# Side-chain swaps in a minibinder against the thioesterase PaaI

The target was the HGG-motif acyl-coenzyme A thioesterase PaaI from Bacteroidota, or possibly one domain of it.

Target sequence: MEQSTSHPAVRSFIRFAGHPFKFSLYLLWKLPIAWLAGVRLQQLEEQQCTIVVPFKWLSQNPFRSTYFACLAMAAEMSTGLMAMMYVRAAAPKRVSMLVTGMEASFTKKATGKTWFTCQDGAAIQAAIARTAASGEPEVLTVNSIGKSQDGTVIASFAITWSFKGKA

Starting binder sequence: GMEEQRLAAIELLQERLRELQAMEAGFEKELAKAGGEEAEENRGHLTYTRKNITITRDAIAALKAM

Computed backbone of the complex, before any changes:
Amino acid sequence: MEQSTSHPAVRSFIRFAGHPFKFSLYLLWKLPIAWLAGVRLQQLEEQQCTIVVPFKWLSQNPFRSTYFACLAMAAEMSTGLMAMMYVRAAAPKRVSMLVTGMEASFTKKATGKTWFTCQDGAAIQAAIARTAASGEPEVLTVNSIGKSQDGTVIASFAITWSFKGKA
Amino acid sequence: GMEEQRLAAIELLQERLRELQAMEAGFEKELAKAGGEEAEENRGHLTYTRKNITITRDAIAALKAM
């Protein structure tokens, strides 16, 4: 069983993200639009990540639902945090990461909190490991599903990442 | 109107101020228990948090004075 020995950098990143205040302060420093809008990390694990987007004044559109850009920001963040975690763990190998595509479907009006979960951590880890080893580009599409409190699907995002190991 | 937007902005910033104040209290508590590198890290977090508390309070005061 290879699962029992996580990379130290992965454990460290998860511990950082799980701190009550450190990740929120990181958002304020590096992505203040997310912090101000109230987008917050709920949970980060090796295999999944959940981001919460509120239904509040700053995150609403003129039609009294959550602005789609706030939904997209949370969806992307749920995939990007796991990507960043595994890119950091690839050190001293350097791997670049870039979103190259995003497709969304919106199935319900978002009039409360929405929880975006990506469960593709294993695929993300594998793609980064492959490009770190080979130097060949890796393109991966992963999914983030946004649900209301009662579990109703609000929106689905397919987010395409390009990872490239550097020489 | 403008009054509604001003009040909504004040409410938002007051909520963010409460969050910053909770961060400050949390990092102060951790600093009281910390030594060495951990203590230096907490001092950095506190400095940045306190800077943003000041900015947020000033913004609220400016909006209230309008």
């Amino acid at each position: 069983m290879e699962q029992s020995t996580s990379h130290p950098a992965v454990r460290s990143f998860i511990r950082f993200a799980g701190h009550p205040f450190k990740f929120s302060l990181y958002l304020l420093w590096k992505l203040p639009i997310a912090w101000l809008a109230g987008v917050r990390l709920q949970q980060l694990e090796e295999q999944q990540c959940t981001i919460v987007v509120p239904f509040k004044w700053l995150s609403q559109n003129p039609f009294r639902s959550t602005y789609f850009a706030c939904l997209a920001m949370a969806a992307e963040m749920s995939t990007g945090l796991m990507a960043m975690m595994y890119v950091r763990a690839a050190a001293p190998k350097r791997v670049s990461m870039l979103v190259t595509g995003m497709e969304a479907s919106f199935t319900k009006k978002a009039t409360g909190k929405t929880w975006f979960t990506c469960q593709d951590g294993a695929a993300i880890q594998a793609a980064i490991a492959r490009t770190a080893a080979s130097g060949e580009p890796e393109v991966l599409t992963v999914n983030s599903i946004g649900k209301s409190q009662d579990g109703t699907v609000i929106a689905s995002f397919a987010i395409t990442w390009s990872f490239k190991g550097k020489a | 109107g403008m009054e509604e937007q001003r009040l909504a902005a004040i409410e938002l910033l007051q909520e963010r101020l409460r969050e910053l104040q909770a961060m400050e209290a949390g990092f102060e508590k951790e600093l009281a228990k910390a030594g060495g590198e951990e203590a230096e890290e907490n001092r950095g977090h506190l400095t940045y948090t306190r800077k943003n508390i000041t900015i947020t309070r000033d913004a609220i005061a400016a909006l209230k004075a309008m």

All structures and effects on binding were computed from predicted interfaces, not measured.

## Arg16Leu and Leu20His

In the binder's first helix, Arg16 touched target Trp35 and Leu36 and hydrogen-bonded to their backbone, while Leu20 lay against Trp35. The double mutant came out far behind in the prediction and had no reliable placement. A polar histidine may have suited the tryptophan poorly, but the swaps were not separated.

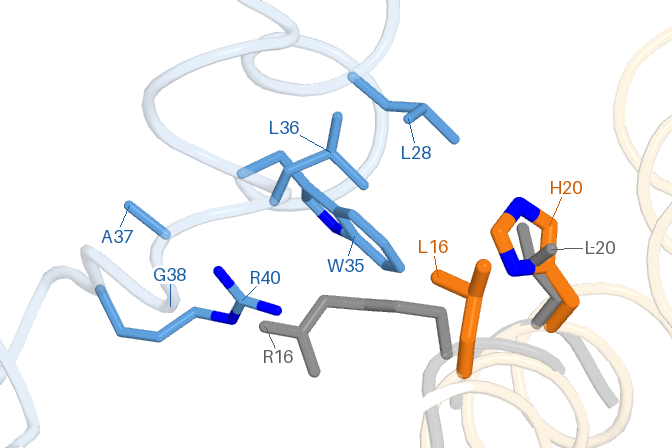
Arg16Leu and Leu20His near target Trp35, Leu36 and Arg40, with old side chains gray, new ones orange and target residues blue. Only one of the repeated predictions is pictured each time, with dashes for its possible hydrogen bonds; the discussion ignores those that don't recur across predictions.

## Met23Phe and Glu41Leu

Binder Met23 rested on target Phe21 and Ser24, and Glu41, in the binder's second helix, formed a salt bridge with target Lys22. Together the swaps were predicted to impair binding, leaving the complex's geometry uncertain. Crowding by the rigid ring or loss of the charge pair could have been responsible.

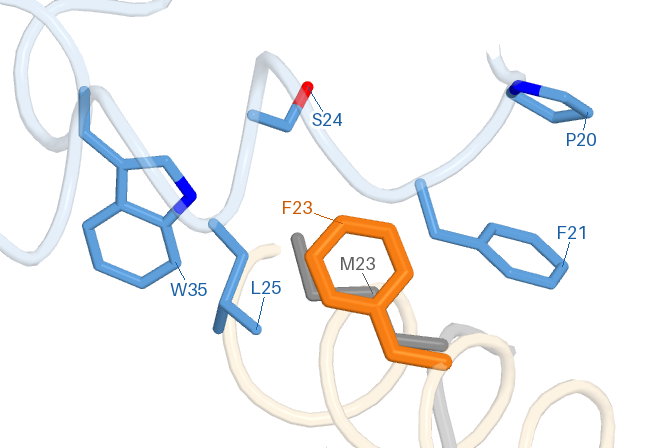
Met23Phe beside target Phe21, Ser24 and Leu25.

## His45Phe

His45, in the binder's second helix, contacted target Lys22 and Leu25. The swap was predicted to be neutral and was not kept. Phenylalanine met the same residues, suggesting that either ring served in this setting.

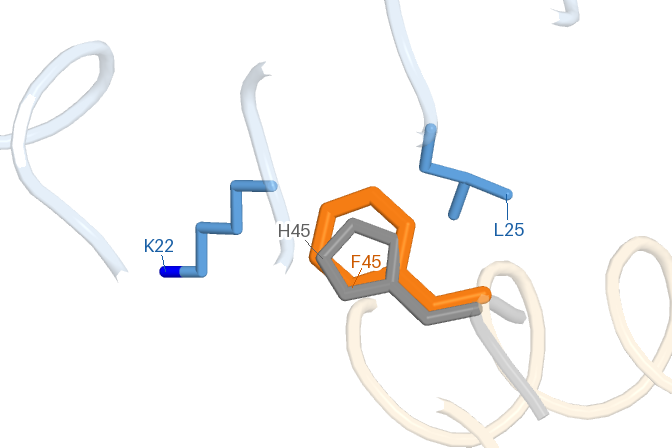
His45Phe with target Lys22 and Leu25.

## Glu19Met

Binder Glu19 hydrogen-bonded to target Ser24, touched Trp35 and formed a salt bridge with Arg40. The mutant was predicted to bind more weakly. Its contacts could not be assigned, but methionine lacks the carboxylate that probably anchored this position.

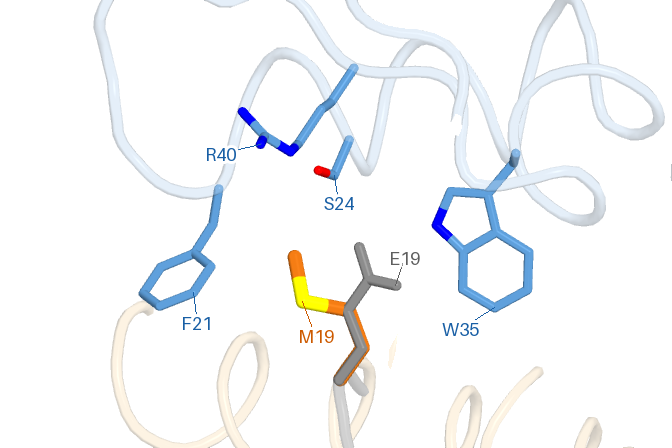
Glu19Met among target Ser24, Trp35 and Arg40.

## Leu12Ile

Binder Leu12 nestled against Trp57 and Leu58 in a target loop. Isoleucine was predicted to be deleterious and gave no dependable bound structure. Both side chains are similarly hydrophobic, so branching closer to the backbone may have spoiled the fit.

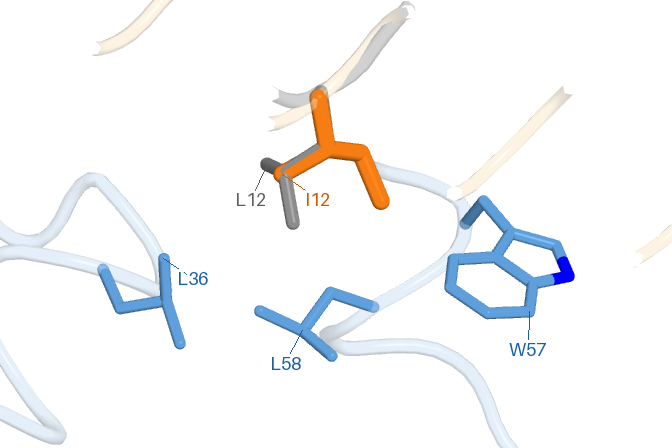
Leu12Ile beside target Leu36, Trp57 and Leu58.

## Ala8Tyr, Glu19Tyr and Thr49Trp

Binder Ala8 touched target Trp57, Glu19 engaged target Ser24, Trp35 and Arg40, and Thr49 only grazed target Leu25. These swaps were predicted to destabilize the complex greatly, and no clear arrangement emerged. Added bulk and the lost salt bridge were both plausible causes.

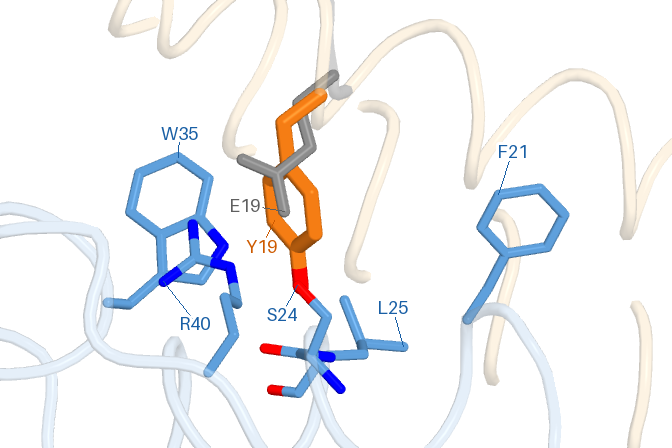
Glu19Tyr, laid onto the earlier design's pose, near target Ser24, Trp35 and Arg40.

## Tyr48Phe and Thr56Phe

On the binder's second helix, Tyr48 lay against target Leu25, Leu28 and Trp29, whereas Thr56 made no consistent contact. This mutant came out ahead in the prediction and replaced the starting design as the parent sequence. Phe48 kept the same partners, and Phe56 reached target Trp35 and Leu36. The wider hydrophobic contact may have helped, although neither swap was tested alone.

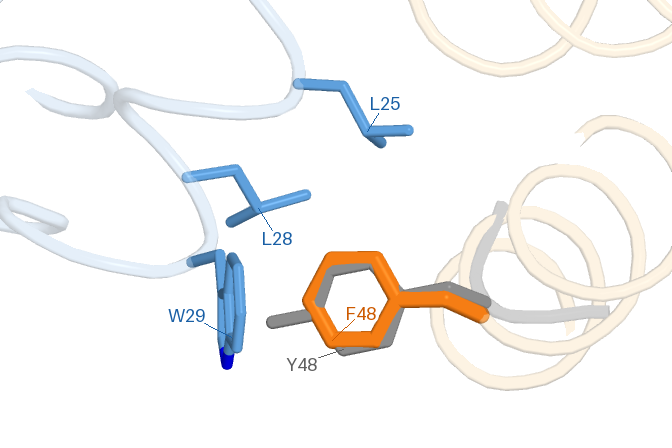
Tyr48Phe against target Leu25, Leu28 and Trp29.

## Asn52Leu

Binder Asn52 touched Leu28 on a target helix. The swap was predicted to impair binding. Leucine still met Leu28, while binder Phe27 lost contact with target Lys22. This might have reflected a small shift of the binder, but the local contacts did not explain the result.

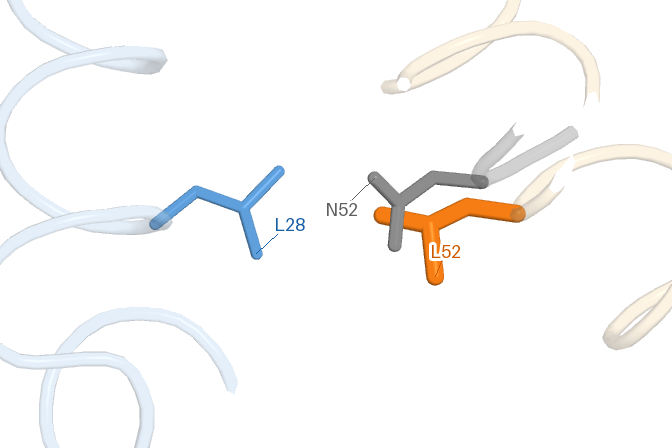
Asn52Leu next to target Leu28.

## Arg16Pro

Binder Arg16 held target Trp35 and Leu36 through packing and hydrogen bonds to their backbone. With proline, the design was predicted to bind more weakly. Pro16 touched only Trp35. Binder Ala8 and Ala9 lost target Trp57, and target Trp35 traded contact with binder Phe56 for Met23. Proline, which cannot donate a backbone hydrogen bond, probably distorted the first helix.

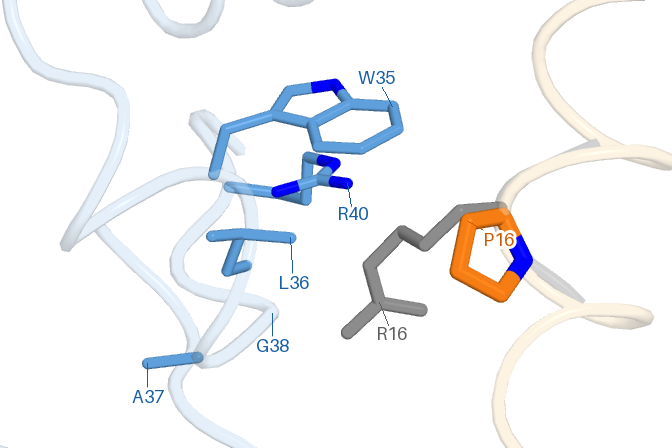
Arg16Pro near target Trp35, Leu36 and Arg40.

## His45Phe alongside Phe48 and Phe56

In this parent sequence, binder His45 touched only target Leu25. The swap came out level in the prediction and was set aside. Phe45 added contact with target Lys22, apparently without much benefit.

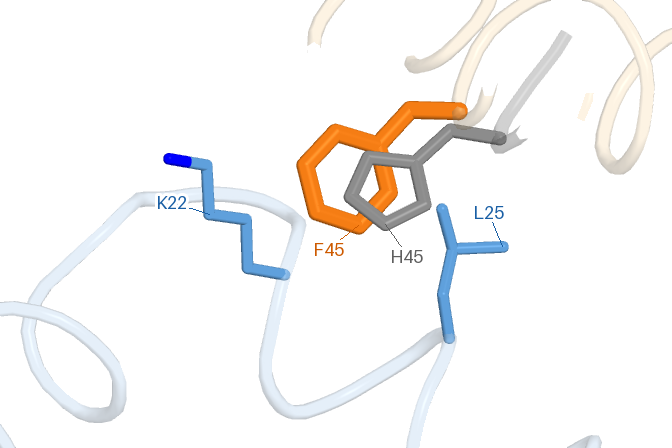
His45Phe beside target Lys22 and Leu25.

## Arg16Ile and Met23Val

Binder Arg16 engaged target Trp35 and Leu36, and Met23 spanned target Phe21, Ser24 and Leu25. The pair was predicted to be strongly deleterious, and the binder could not be placed with confidence. Both new residues are beta-branched, which may have strained the helix, and both reach less far.

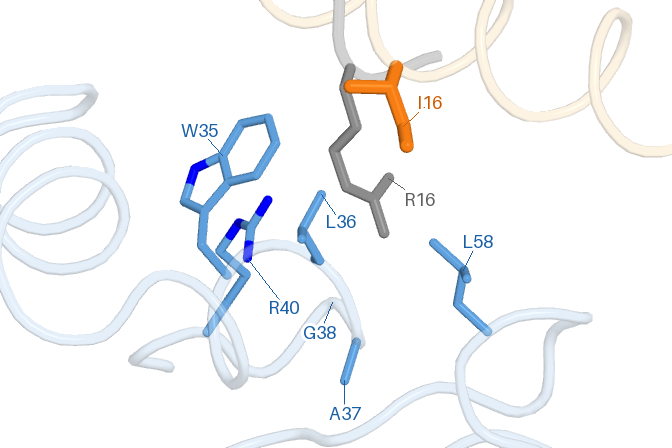
Arg16Ile near target Trp35, Leu36 and Arg40.

## Leu12Ile and Glu30Leu

Binder Leu12 contacted target Trp57 and Leu58, while Glu30 hydrogen-bonded to target His19. The mutant fell far behind the parent sequence in the prediction, with no trustworthy pose. Leu12Ile alone had been unfavorable earlier, and losing the hydrogen bond may have added to the cost.

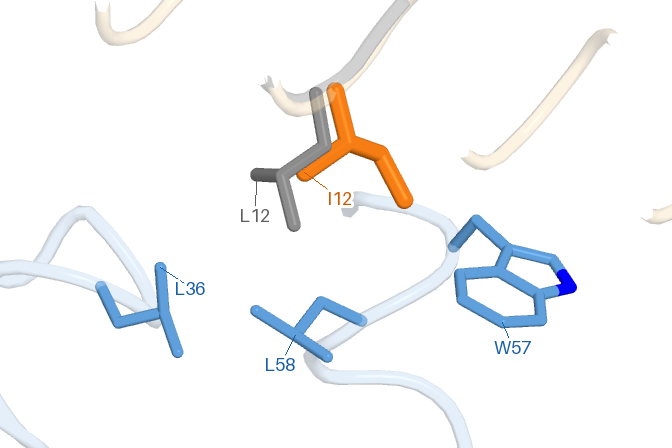
Leu12Ile with target Leu36, Trp57 and Leu58.

## Arg16Leu

Although binder Arg16 hydrogen-bonded to target Trp35 and Leu36, it also placed a positive charge near target Arg40. Leucine was predicted to improve binding and entered the parent sequence. It retained packing on Trp35, while binder Glu19 lost contact with that residue and Phe56 lost target Leu36. Relief of charge repulsion may have outweighed the lost hydrogen bonds. The earlier result with Leu20His therefore probably reflected the histidine or the different background.

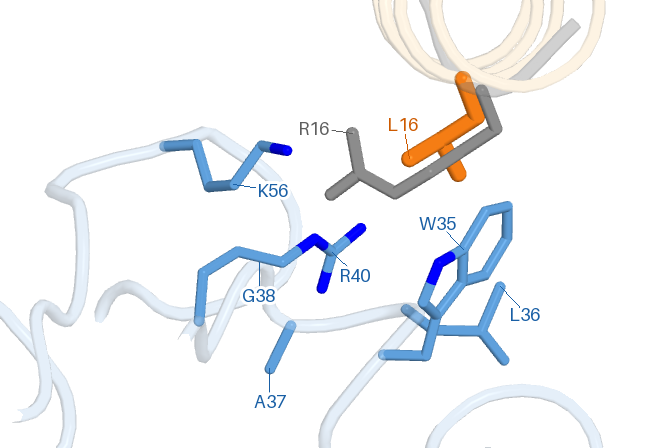
Arg16Leu beside target Trp35, Leu36 and Arg40.

## Ala8Ile, Leu20Ile and Phe27Leu

Binder Ala8 touched target Trp57, Leu20 touched target Trp35, and Phe27 covered target His19, Phe21, Lys22 and Leu25. The combination was predicted to destabilize the complex.

Both isoleucines kept the earlier partners. Binder Ile20 and Met23 gained target Leu28, and Glu19 gained packing and a hydrogen bond with target Trp35. However, Leu27 missed target His19 and Lys22, binder Ala22 and Met23 lost target Phe21, and Glu30 stopped packing against His19. Loosening along this target loop may have outweighed the gains, though no single swap could be blamed.

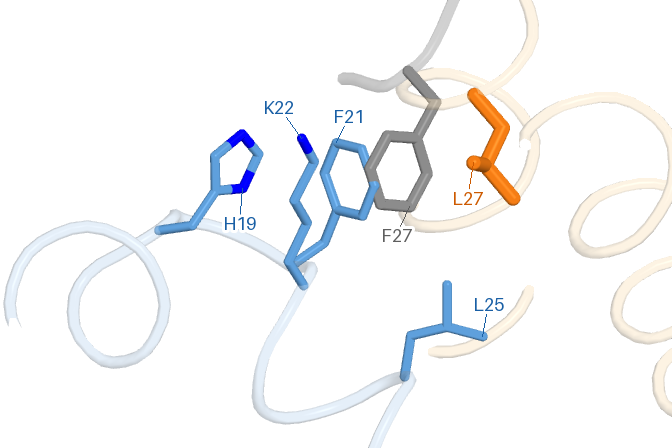
Phe27Leu among target His19, Phe21, Lys22 and Leu25.

## Leu16Phe and Phe27Met

Binder Leu16 rested on target Trp35, and Phe27 on target His19, Phe21, Lys22 and Leu25. This mutant was predicted to bind much more weakly, and its contacts were unresolved. Extra bulk at position 16, loss of the flat ring at 27, or both could have contributed.

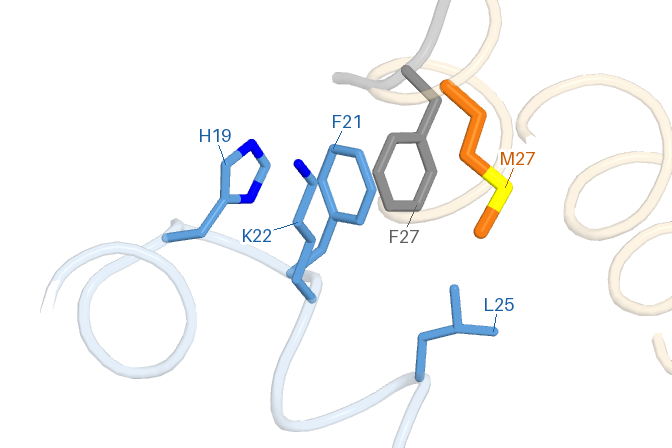
Phe27Met with target His19, Phe21, Lys22 and Leu25.

## His45Phe alongside Leu16

Binder His45 now contacted both target Lys22 and Leu25. Here the swap came out behind in the prediction. Phe45 kept both partners, but binder Phe27 lost target His19, suggesting that the effect depended on how the rest of the binder sat.

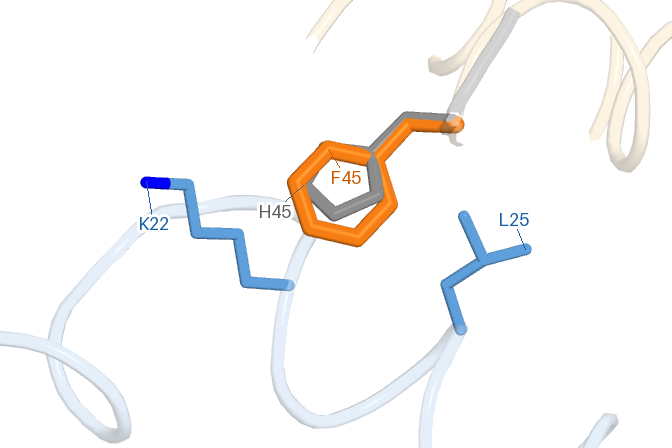
His45Phe against target Lys22 and Leu25.

## Ala9Trp

Binder Ala9 offered only a methyl group to target Trp57. Tryptophan was predicted to stabilize the complex and was carried forward. It reached target Leu58 as well as Trp57, although binder Gln5 lost its hydrogen bond to Trp57. The large ring probably buried more of this hydrophobic loop.

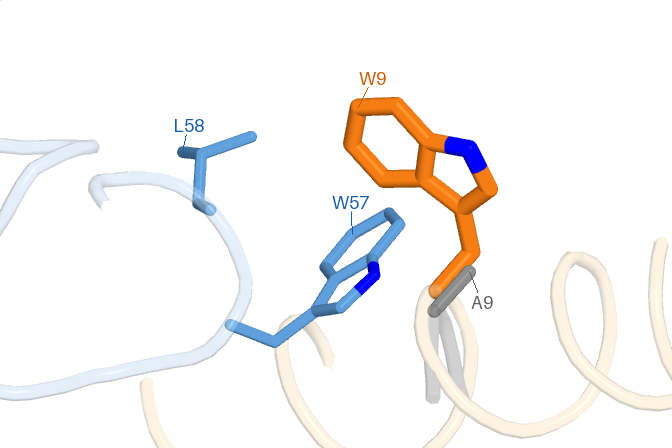
Ala9Trp beside target Trp57 and Leu58.

## Leu16Arg, Asn42Leu and His45Phe

Binder Leu16 touched target Trp35, Asn42 had no persistent target partner, and His45 met target Lys22 and Leu25. The triple mutant was predicted to bind more tightly, and all its swaps were kept.

Arg16 again packed against target Trp35 and Leu36 and hydrogen-bonded to their backbone, still close to Arg40, and binder Glu19 regained Trp35. Leu42 made no lasting target contact, and Phe45 kept the histidine's partners. The restored hydrogen bonds may have helped, but leucine had outperformed arginine in an earlier background, so the contacts did not identify the source of the gain.

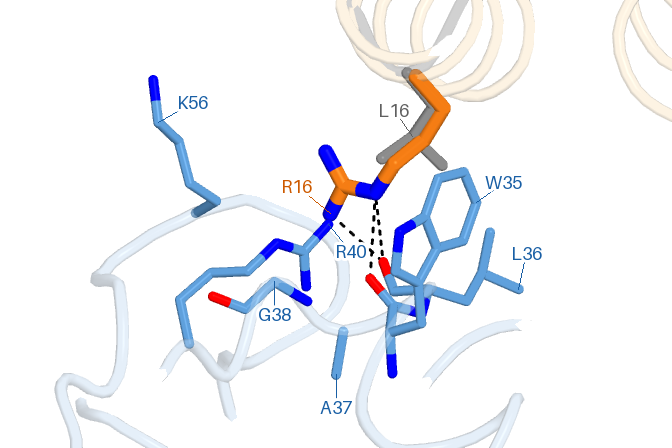
Leu16Arg near target Trp35, Leu36 and Arg40.

## Ala9Trp, Asn42Leu, His45Phe, Tyr48Phe and Thr56Phe combined

The best design carried these swaps, with position 16 back at arginine. It came out far ahead of the starting design in the prediction, with a confidently modelled interface.

Final binder sequence: GMEEQRLAWIELLQERLRELQAMEAGFEKELAKAGGEEAEELRGFLTFTRKNITIFRDAIAALKAM

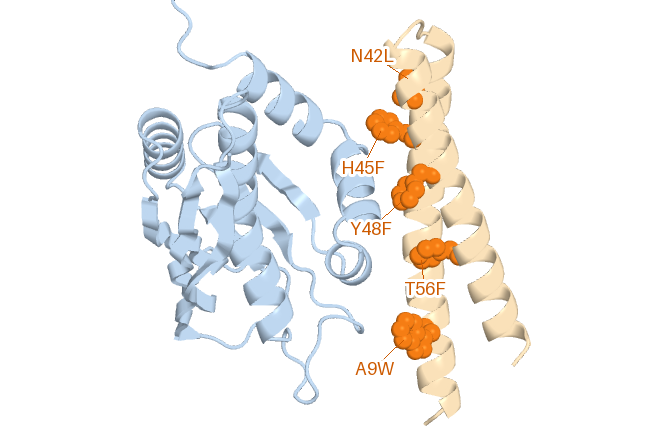
The final complex, with the target pale blue, the binder pale orange and side chains that differ from the start as orange spheres.

The predictions favored a largely hydrophobic binding face. On the binder's first helix, this meant tryptophan at 9 against target Trp57, leucine at 12 against Trp57 and Leu58, and leucine at 20 against Trp35. Flexible Met23 and aromatic Phe27 covered the region around target Phe21 and Leu25. On the second helix, phenylalanines at 48 and 56 were favored as a pair, covering target Leu25, Leu28, Trp29 and Trp35, while phenylalanine at 45 showed no advantage alone.

The favored polar residues were binder Glu19, facing target Ser24 and Arg40, Asn52 beside target Leu28 and, less certainly, Glu30 facing target His19. Position 16 accepted arginine or leucine, depending on the background. The predictions disfavored proline at 16, isoleucine at 12, leucine at 52 and removal of the acid at 19. Replacing binder Leu20, Met23 or Phe27 also fared poorly, although that evidence came only from combined swaps.